User: What is the target, and where does the binder sit on it?

Expert: The target is a UPF0033 domain-containing protein from Bacillota, possibly just one domain of it. The binder, a nanobody, covers a site where a helix lies beside strands, mixing hydrophobic side chains with charged ones. All structures and binding outcomes here are computed predictions, not measurements.

User: Here are the sequences, each numbered sequentially rather than by an antibody scheme.

Target: MENIKLDTKGMDCPLPLMELKKALGEAEYGQIIEVEFTCPDAVVNLPSYCEEHNHKVLEFDKQDNKAWKITVEK

Starting nanobody: QLQLVESGGGLVQAGGSMRLSCAASGFAFINRIGWHRQAPGKQRELVAKIVFDVITYDDSVKGRFTISRDNTKNTVYLQMNSLKVEDTAVYYCAALALYDGEVDWYWGQGTQVTVSS

Co-folded model of the target and the binder:
């Protein structure tokens, strides 16, 4: 089962969250989704959505150029 | 006031134990928090981290070190058992956390851990 990789860098809020929601709906249980983003609201909203819907946040990291990456497990 | 304050370091004999504490305050949201260490002449390396409720350890410390968090005190601990001379380093508390509208890395001042043979 391959990881789902979403590159949402450059997308305005709330688009990264919308993309994550779509991917989580299509993913199998236990599938890993990686999201790269630059939207400031998403730094809180993505992990908060995952916790609210019982998806694990496996990793959160800062990348170059004010970009972040979150890794979640359905 | 924004703070990451380490305590608990010092001198310990090989085979001994030591507990480090990191008090975190002033952050609106913490995405990741943990411990890194830097031995003289070496690069800073991750020791242990907590990402929400997922804990990860460097292989060199698994089974000997335990990270934990007390949310009522906003404090993260590192229990270090079976200490070896190679564990000698400055240990830094580090957080990837929200402050003033932006998530960035924040580092404590470091606490020296010295393990003598």
């Amino acid at each position: 089962m391959e990881n789902i990789k979403l590159d949402t860098k450059g997308m305005d809020c709330p688009l990264p969250l919308m993309e994550l929601k779509k991917a989580l709906g299509e993913a199998e249980y236990g599938q890993i989704i990686e999201v790269e983003f630059t939207c400031p609201d998403a730094v809180v909203n993505l992990p908060s959505y995952c916790e609210e819907h019982n998806h694990k946040v496996l990793e959160f990291d800062k990348q170059d150029n004010k970009a972040w990456k979150i890794t979640v497990e359905k | 006031q924004l703070q990451l304050v380490e305590s608990g370091g010092g001198l310990v004999q090989a085979g001994g134990s030591m507990r480090l504490s990191c008090a975190a305050s002033g952050f609106a949201f913490i995405n990741r928090i943990g411990w890194h260490r830097q031995a003289p002449g070496k690069q800073r390396e991750l020791v242990a981290k907590i990402v929400f409720d997922v804990i990860t350890y460097d292989d060199s410390v698994k089974g000997r070190f335990t990270i934990s968090r007390d949310n009522t005190k906003n404090t993260v601990y590192l229990q270090m058992n079976s200490l070896k001379v190679e564990d000698t380093a400055v240990y830094y508390c580090a957080a990837l956390a929200l402050y003033d509208g932006e998530v960035d890395w924040y580092w404590g001042q470091g606490t020296q851990v010295t393990v003598s043979s």

How do they meet?

Expert: In CDR1, Phe29 rests on the target's helix at Val44 and Pro47, Asn31 hydrogen-bonds to the backbone of target Val43, and Arg32 pairs with target Asp61. In CDR2, Lys49 pairs with target Glu59, Val51 and Val54 lie along the same strand, and Phe52 spans strand and helix. In CDR3, Leu96 covers target Phe60 through Lys62, Val103 meets target Val43 and Trp68, and Glu102 and Asp104 form salt bridges with target Lys66 and Lys62, respectively. Each variant is compared with the incumbent, the best design so far.

User: What does D53S/V54S in CDR2 do?

Expert: Predicted binding is improved, and this variant becomes the incumbent. Ser54 still lies against target Leu58, as valine does, and adds a hydrogen bond to the backbone of target Val57. Ser53 grazes target Glu51 and Lys56, where Asp53 has no stable partner. Binder Asp104 loses its packing against target Lys62. The new hydrogen bond may help, as may removing a negative charge near a glutamate, but neither swap can be credited alone.

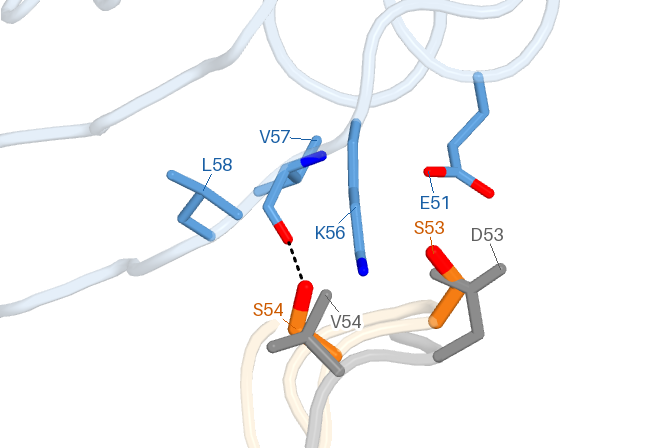
D53S/V54S near target Glu51, Lys56, Val57 and Leu58, with old side chains in gray, new ones in orange and target residues in blue. The close-ups each come from a single predicted structure, whose polar contacts are dashed; the text counts only contacts that most of the models share.

User: And R32K in CDR1?

Expert: It is predicted to boost binding and is carried forward. Both arginine and lysine form salt bridges with target Glu59 and Asp61, but lysine also hydrogen-bonds to the backbone of target Phe60. Its compact charged tip probably fits between the acids better than arginine's broad one.

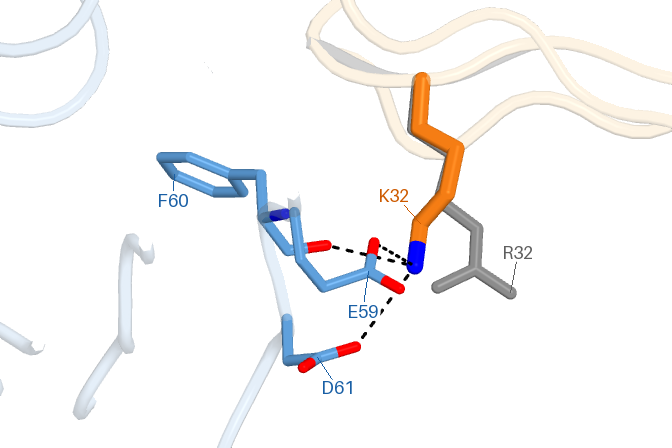
R32K beside target Glu59, Phe60 and Asp61.

User: What about N31Y, next door?

Expert: Predicted binding is reduced, so the incumbent stays. Tyrosine keeps asparagine's hydrogen bond to the target Val43 backbone and its contact with target Phe60, and adds packing against Val43. Elsewhere, binder Val51 and Ser54 gain contact with target Leu58, but Phe29 loses target Val44 and Leu96 loses target Asp61. The large ring may be nudging its neighbors out of place.

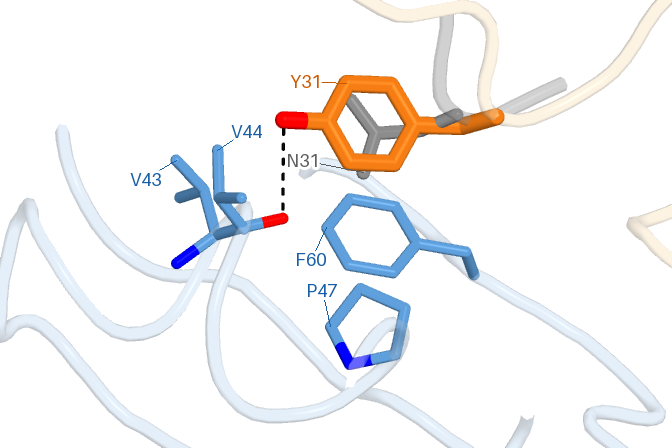
N31Y with target Val43, Val44, Pro47 and Phe60.

User: How does F52L in CDR2 fare?

Expert: The swap is predicted to be about neutral and is not adopted. Leucine reaches the same target residues as phenylalanine: Pro47 and Glu51 on the helix, and Val57 on the strand. This suggests that a sizeable hydrophobic side chain is enough here, aromatic or not.

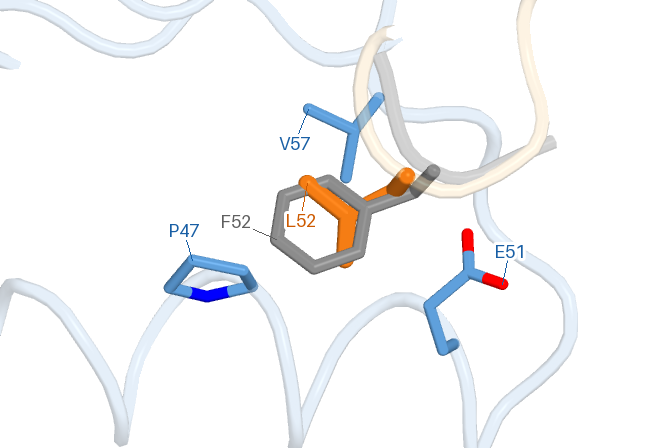
F52L among target Pro47, Glu51 and Val57.

User: What happens with F29H in CDR1?

Expert: It is predicted to diminish binding. Phenylalanine covers target Val44 and Pro47, while histidine retains only Val44. A smaller, more polar ring is probably a poorer match for this hydrophobic face of the helix.

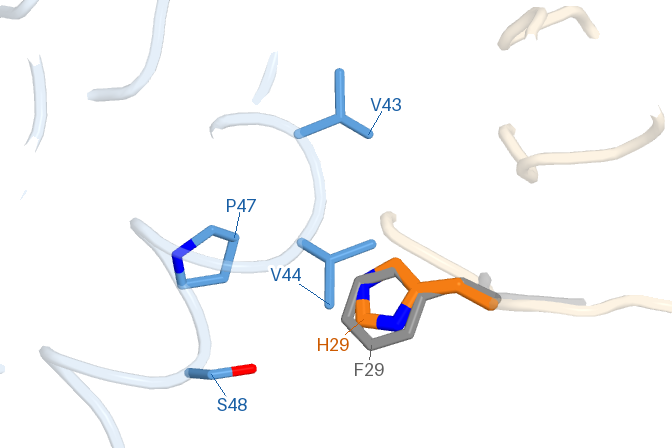
F29H facing target Val43, Val44, Pro47 and Ser48.

User: And L98V in CDR3?

Expert: Predicted binding is reduced. Leu98 only brushes target Val44, and valine brushes both Val43 and Val44, while binder Val51 gains packing against target Val57. These contacts do not explain the decline.

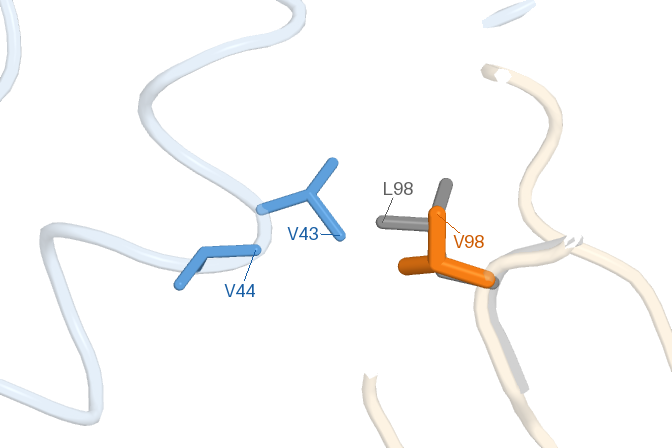
L98V near target Val43 and Val44.

User: Back in CDR1, what does F29D do?

Expert: It is predicted to be strongly deleterious. The nanobody can no longer be placed reliably on the target, so there are no new contacts to read. Aspartate presumably cannot replace the ring against target Val44 and Pro47, which offer nothing to compensate a charge for losing its surrounding water.

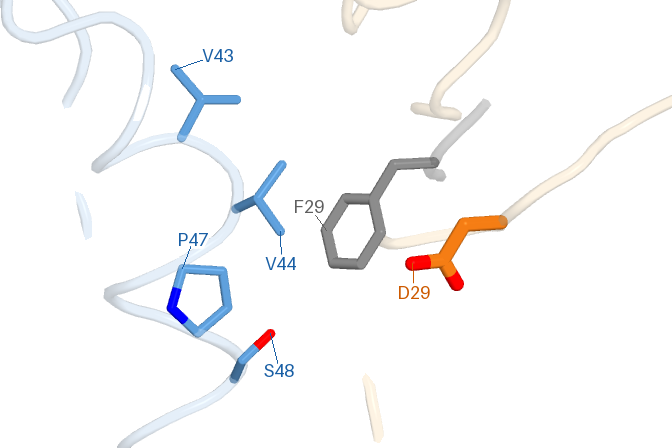
F29D with target Val43, Val44, Pro47 and Ser48.

User: And F29P?

Expert: Predicted binding is greatly reduced. The packing against target Val44 and Pro47 disappears, and proline finds no lasting contact in its place. It likely lacks the reach, and its constrained backbone may also reshape CDR1.

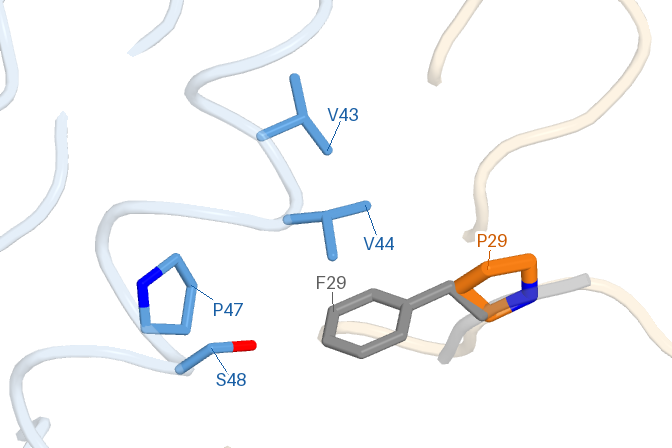
F29P opposite target Val43, Val44, Pro47 and Ser48.

User: What comes of V51L in CDR2?

Expert: This swap is predicted to diminish binding sharply. In the incumbent, Val51 lies against target Glu59. Leucine also reaches target Val57, but binder Leu96 loses contact with target Asp61. Space along the strand may be tight, so that a longer side chain touches more while making the overall fit worse.

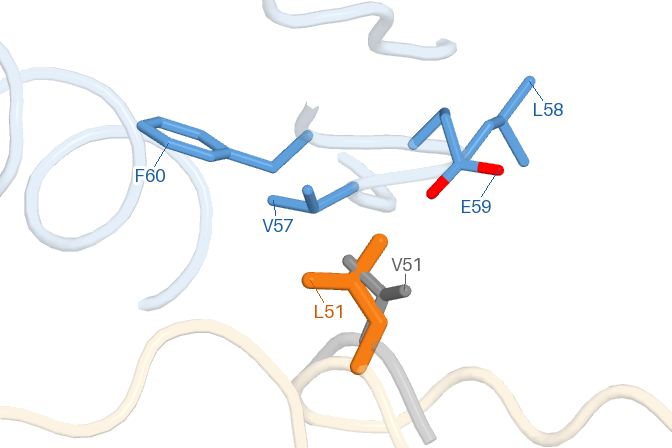
V51L along target Val57, Leu58, Glu59 and Phe60.

User: How about K49D, also in CDR2?

Expert: Predicted binding is reduced. Lysine's salt bridge to target Glu59 is lost and aspartate has no consistent partner, although binder Ser54 gains packing against target Leu58. The likely cost is trading an attraction for a like charge near an acidic stretch of the target.

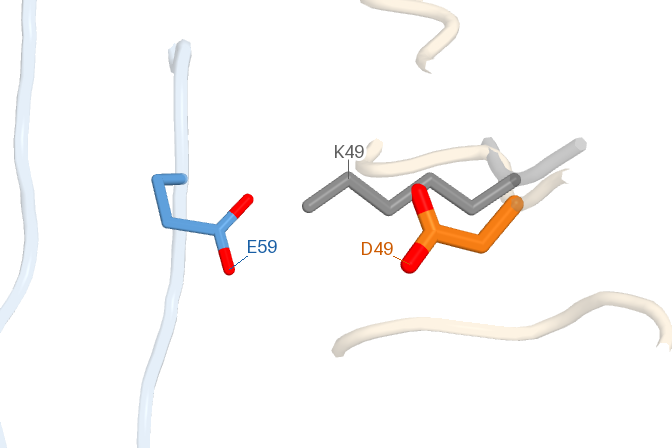
K49D and target Glu59.

User: What does F52K do?

Expert: It is predicted to be highly deleterious, and no trustworthy arrangement of the complex emerges. Lysine might seem a partner for target Glu51, but Phe52 also sits against target Pro47 and Val57. A charged tip is probably ill suited to those nonpolar neighbors.

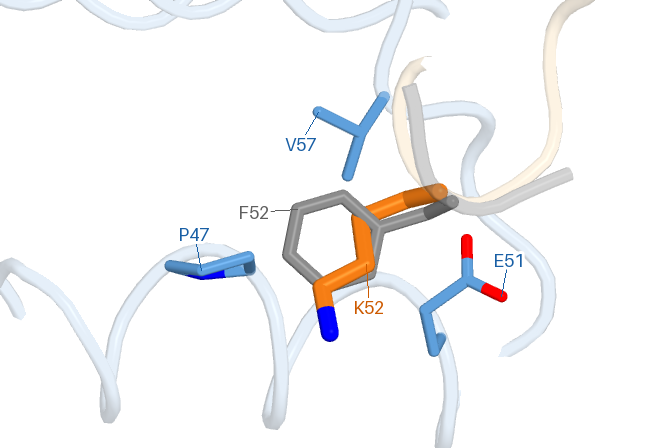
F52K, with the variant laid onto the earlier design's pose, beside target Pro47, Glu51 and Val57.

User: And N31L in CDR1?

Expert: Predicted binding is improved, making this the new incumbent. Leucine gives up asparagine's hydrogen bond to the target Val43 backbone and instead nestles against Val43 as well as target Phe60. Binder Val51 gains target Val57 and Leu58, while Leu96 loses target Asp61. Since tyrosine keeps the hydrogen bond yet fares worse, a hydrophobic side chain of moderate size seems to matter more here than that bond.

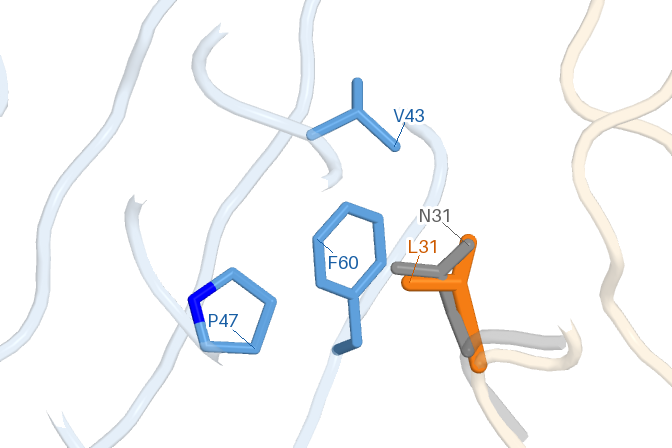
N31L among target Val43, Pro47 and Phe60.

User: What is the effect of V51W?

Expert: Predicted binding is severely reduced. Val51 now lies along target Val57, Leu58 and Glu59, whereas the tryptophan variant has no dependable placement. Together with the leucine result, this suggests there is little room for anything larger than valine.

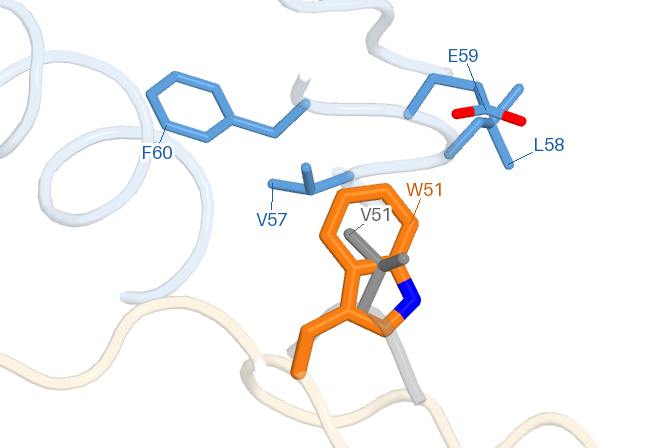
V51W with target Val57, Leu58, Glu59 and Phe60.

User: And K49H?

Expert: It is predicted to be deleterious. The salt bridge with target Glu59 gives way to a glancing contact. Histidine is shorter than lysine and mostly uncharged at neutral pH, so this result, like that for aspartate, points to a need for a positive charge with enough reach.

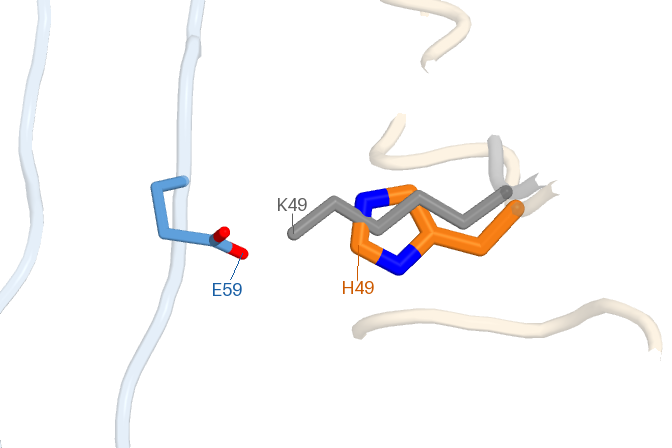
K49H near target Glu59.

User: What about F52M/V103Y, across CDR2 and CDR3?

Expert: The pair is predicted to diminish binding greatly, leaving the nanobody's position uncertain. In the incumbent, Phe52 spans helix and strand, while Val103 tucks against target Val43 and Trp68 and makes a backbone hydrogen bond to target Lys62. Tyrosine may be too bulky for that spot, or methionine a poor substitute for the ring, but their effects cannot be separated.

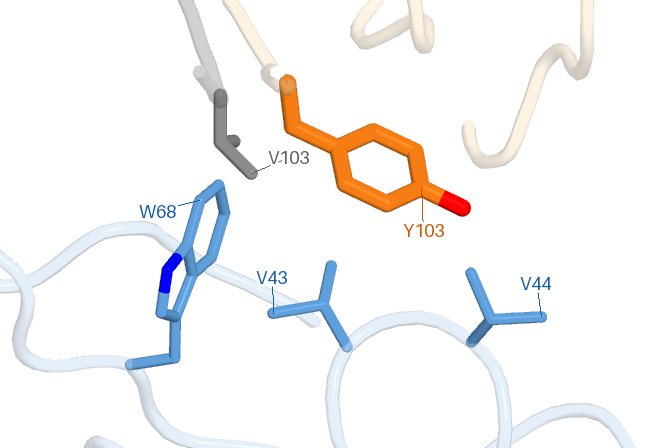
V103Y beside target Val43, Val44 and Trp68.

User: How does F52S fare?

Expert: Predicted binding is much reduced. Serine hydrogen-bonds to target Glu51 and still touches it and target Val57, but loses target Pro47. The new bond apparently cannot make up for the missing hydrophobic bulk, which leucine does preserve.

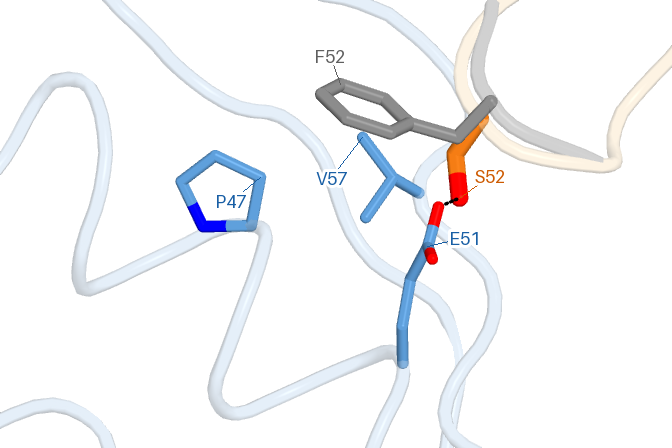
F52S with target Pro47, Glu51 and Val57.

User: What does F29Y do?

Expert: It is predicted to be beneficial and joins the incumbent. Tyrosine keeps phenylalanine's contact with target Val44 but not with Pro47, and binder Leu98 now settles against target Val43. Histidine also loses Pro47 and fares worse, so that contact alone does not decide the outcome. A large aromatic ring seems to be what this position favors, and tyrosine's advantage may come indirectly through CDR3.

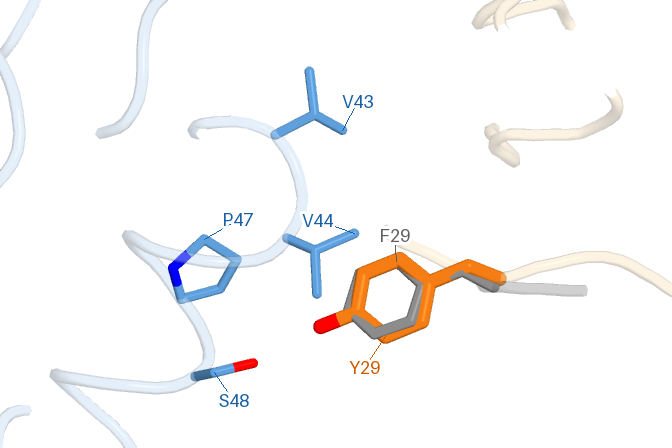
F29Y facing target Val43, Val44, Pro47 and Ser48.

User: And K32R/S54N, in CDR1 and CDR2?

Expert: Predicted binding is sharply reduced. Arg32 keeps the salt bridges with target Glu59 and Asp61, and Asn54 stays against target Leu58, but the hydrogen bonds to the target backbone at Phe60 and Val57 are both gone. Their loss is a plausible cause and agrees with the earlier preference for lysine, though each swap's share is unknown.

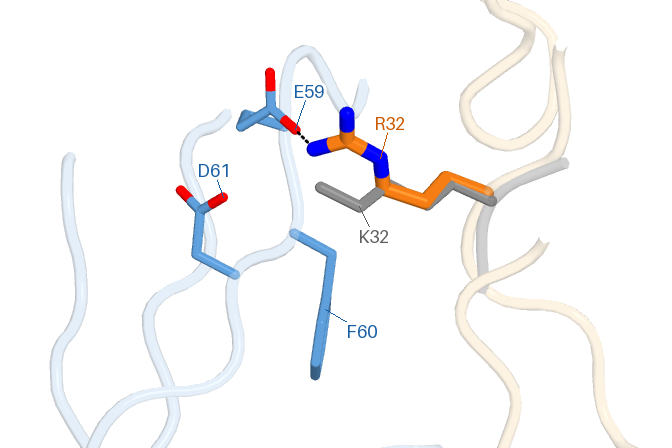
K32R beside target Glu59, Phe60 and Asp61.

User: Which design comes out best overall?

Expert: The one carrying F29Y/N31L/R32K/D53S/V54S. Its predicted binding is greatly improved over the start, and its interface is modelled with confidence.

Final nanobody: QLQLVESGGGLVQAGGSMRLSCAASGFAYILKIGWHRQAPGKQRELVAKIVFSSITYDDSVKGRFTISRDNTKNTVYLQMNSLKVEDTAVYYCAALALYDGEVDWYWGQGTQVTVSS

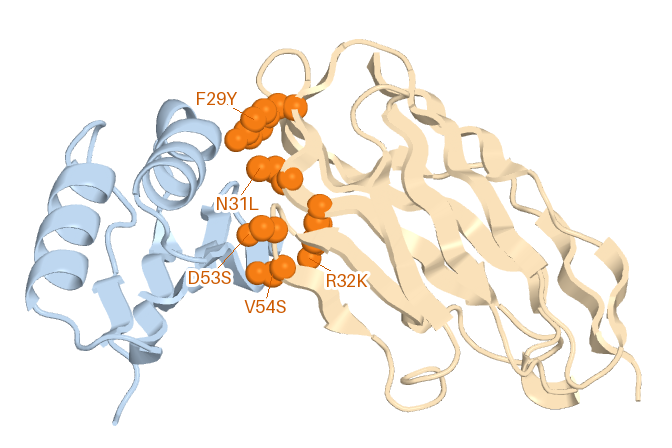
The whole final complex, with the target in pale blue, the binder in pale orange and side chains that differ from the start as orange spheres.

User: So what does this target want from a binder?

Expert: Around the helix, the predictions favor hydrophobic side chains of the appropriate size. That means a large aromatic, preferably tyrosine, at binder position 29 over target Val44, and leucine at 31 against target Val43 and Phe60. Position 52 takes phenylalanine or leucine between target Pro47 and Val57, and leucine is preferred to valine at 98.

Along the strand, they favor lysines at binder positions 32 and 49, both pairing with target Glu59 and the former also with Asp61, plus a compact valine at 51. Lys32 and Ser54 also hydrogen-bond to the target backbone, though Ser54's predicted benefit is seen only together with Ser53. CDR3 completes the modelled interface, with Leu96 on target Phe60, Val103 on target Val43 and Trp68, and Glu102 and Asp104 paired with target lysines. Their individual importance is untested.

The predictions argue against small or charged residues at binder positions 29 and 52, tyrosine at 31, extra bulk at 51, and loss of the positive charge at 49. They also disfavor the pairs F52M/V103Y and K32R/S54N. An added contact or hydrogen bond appears to help only when the side chain also suits the space it occupies.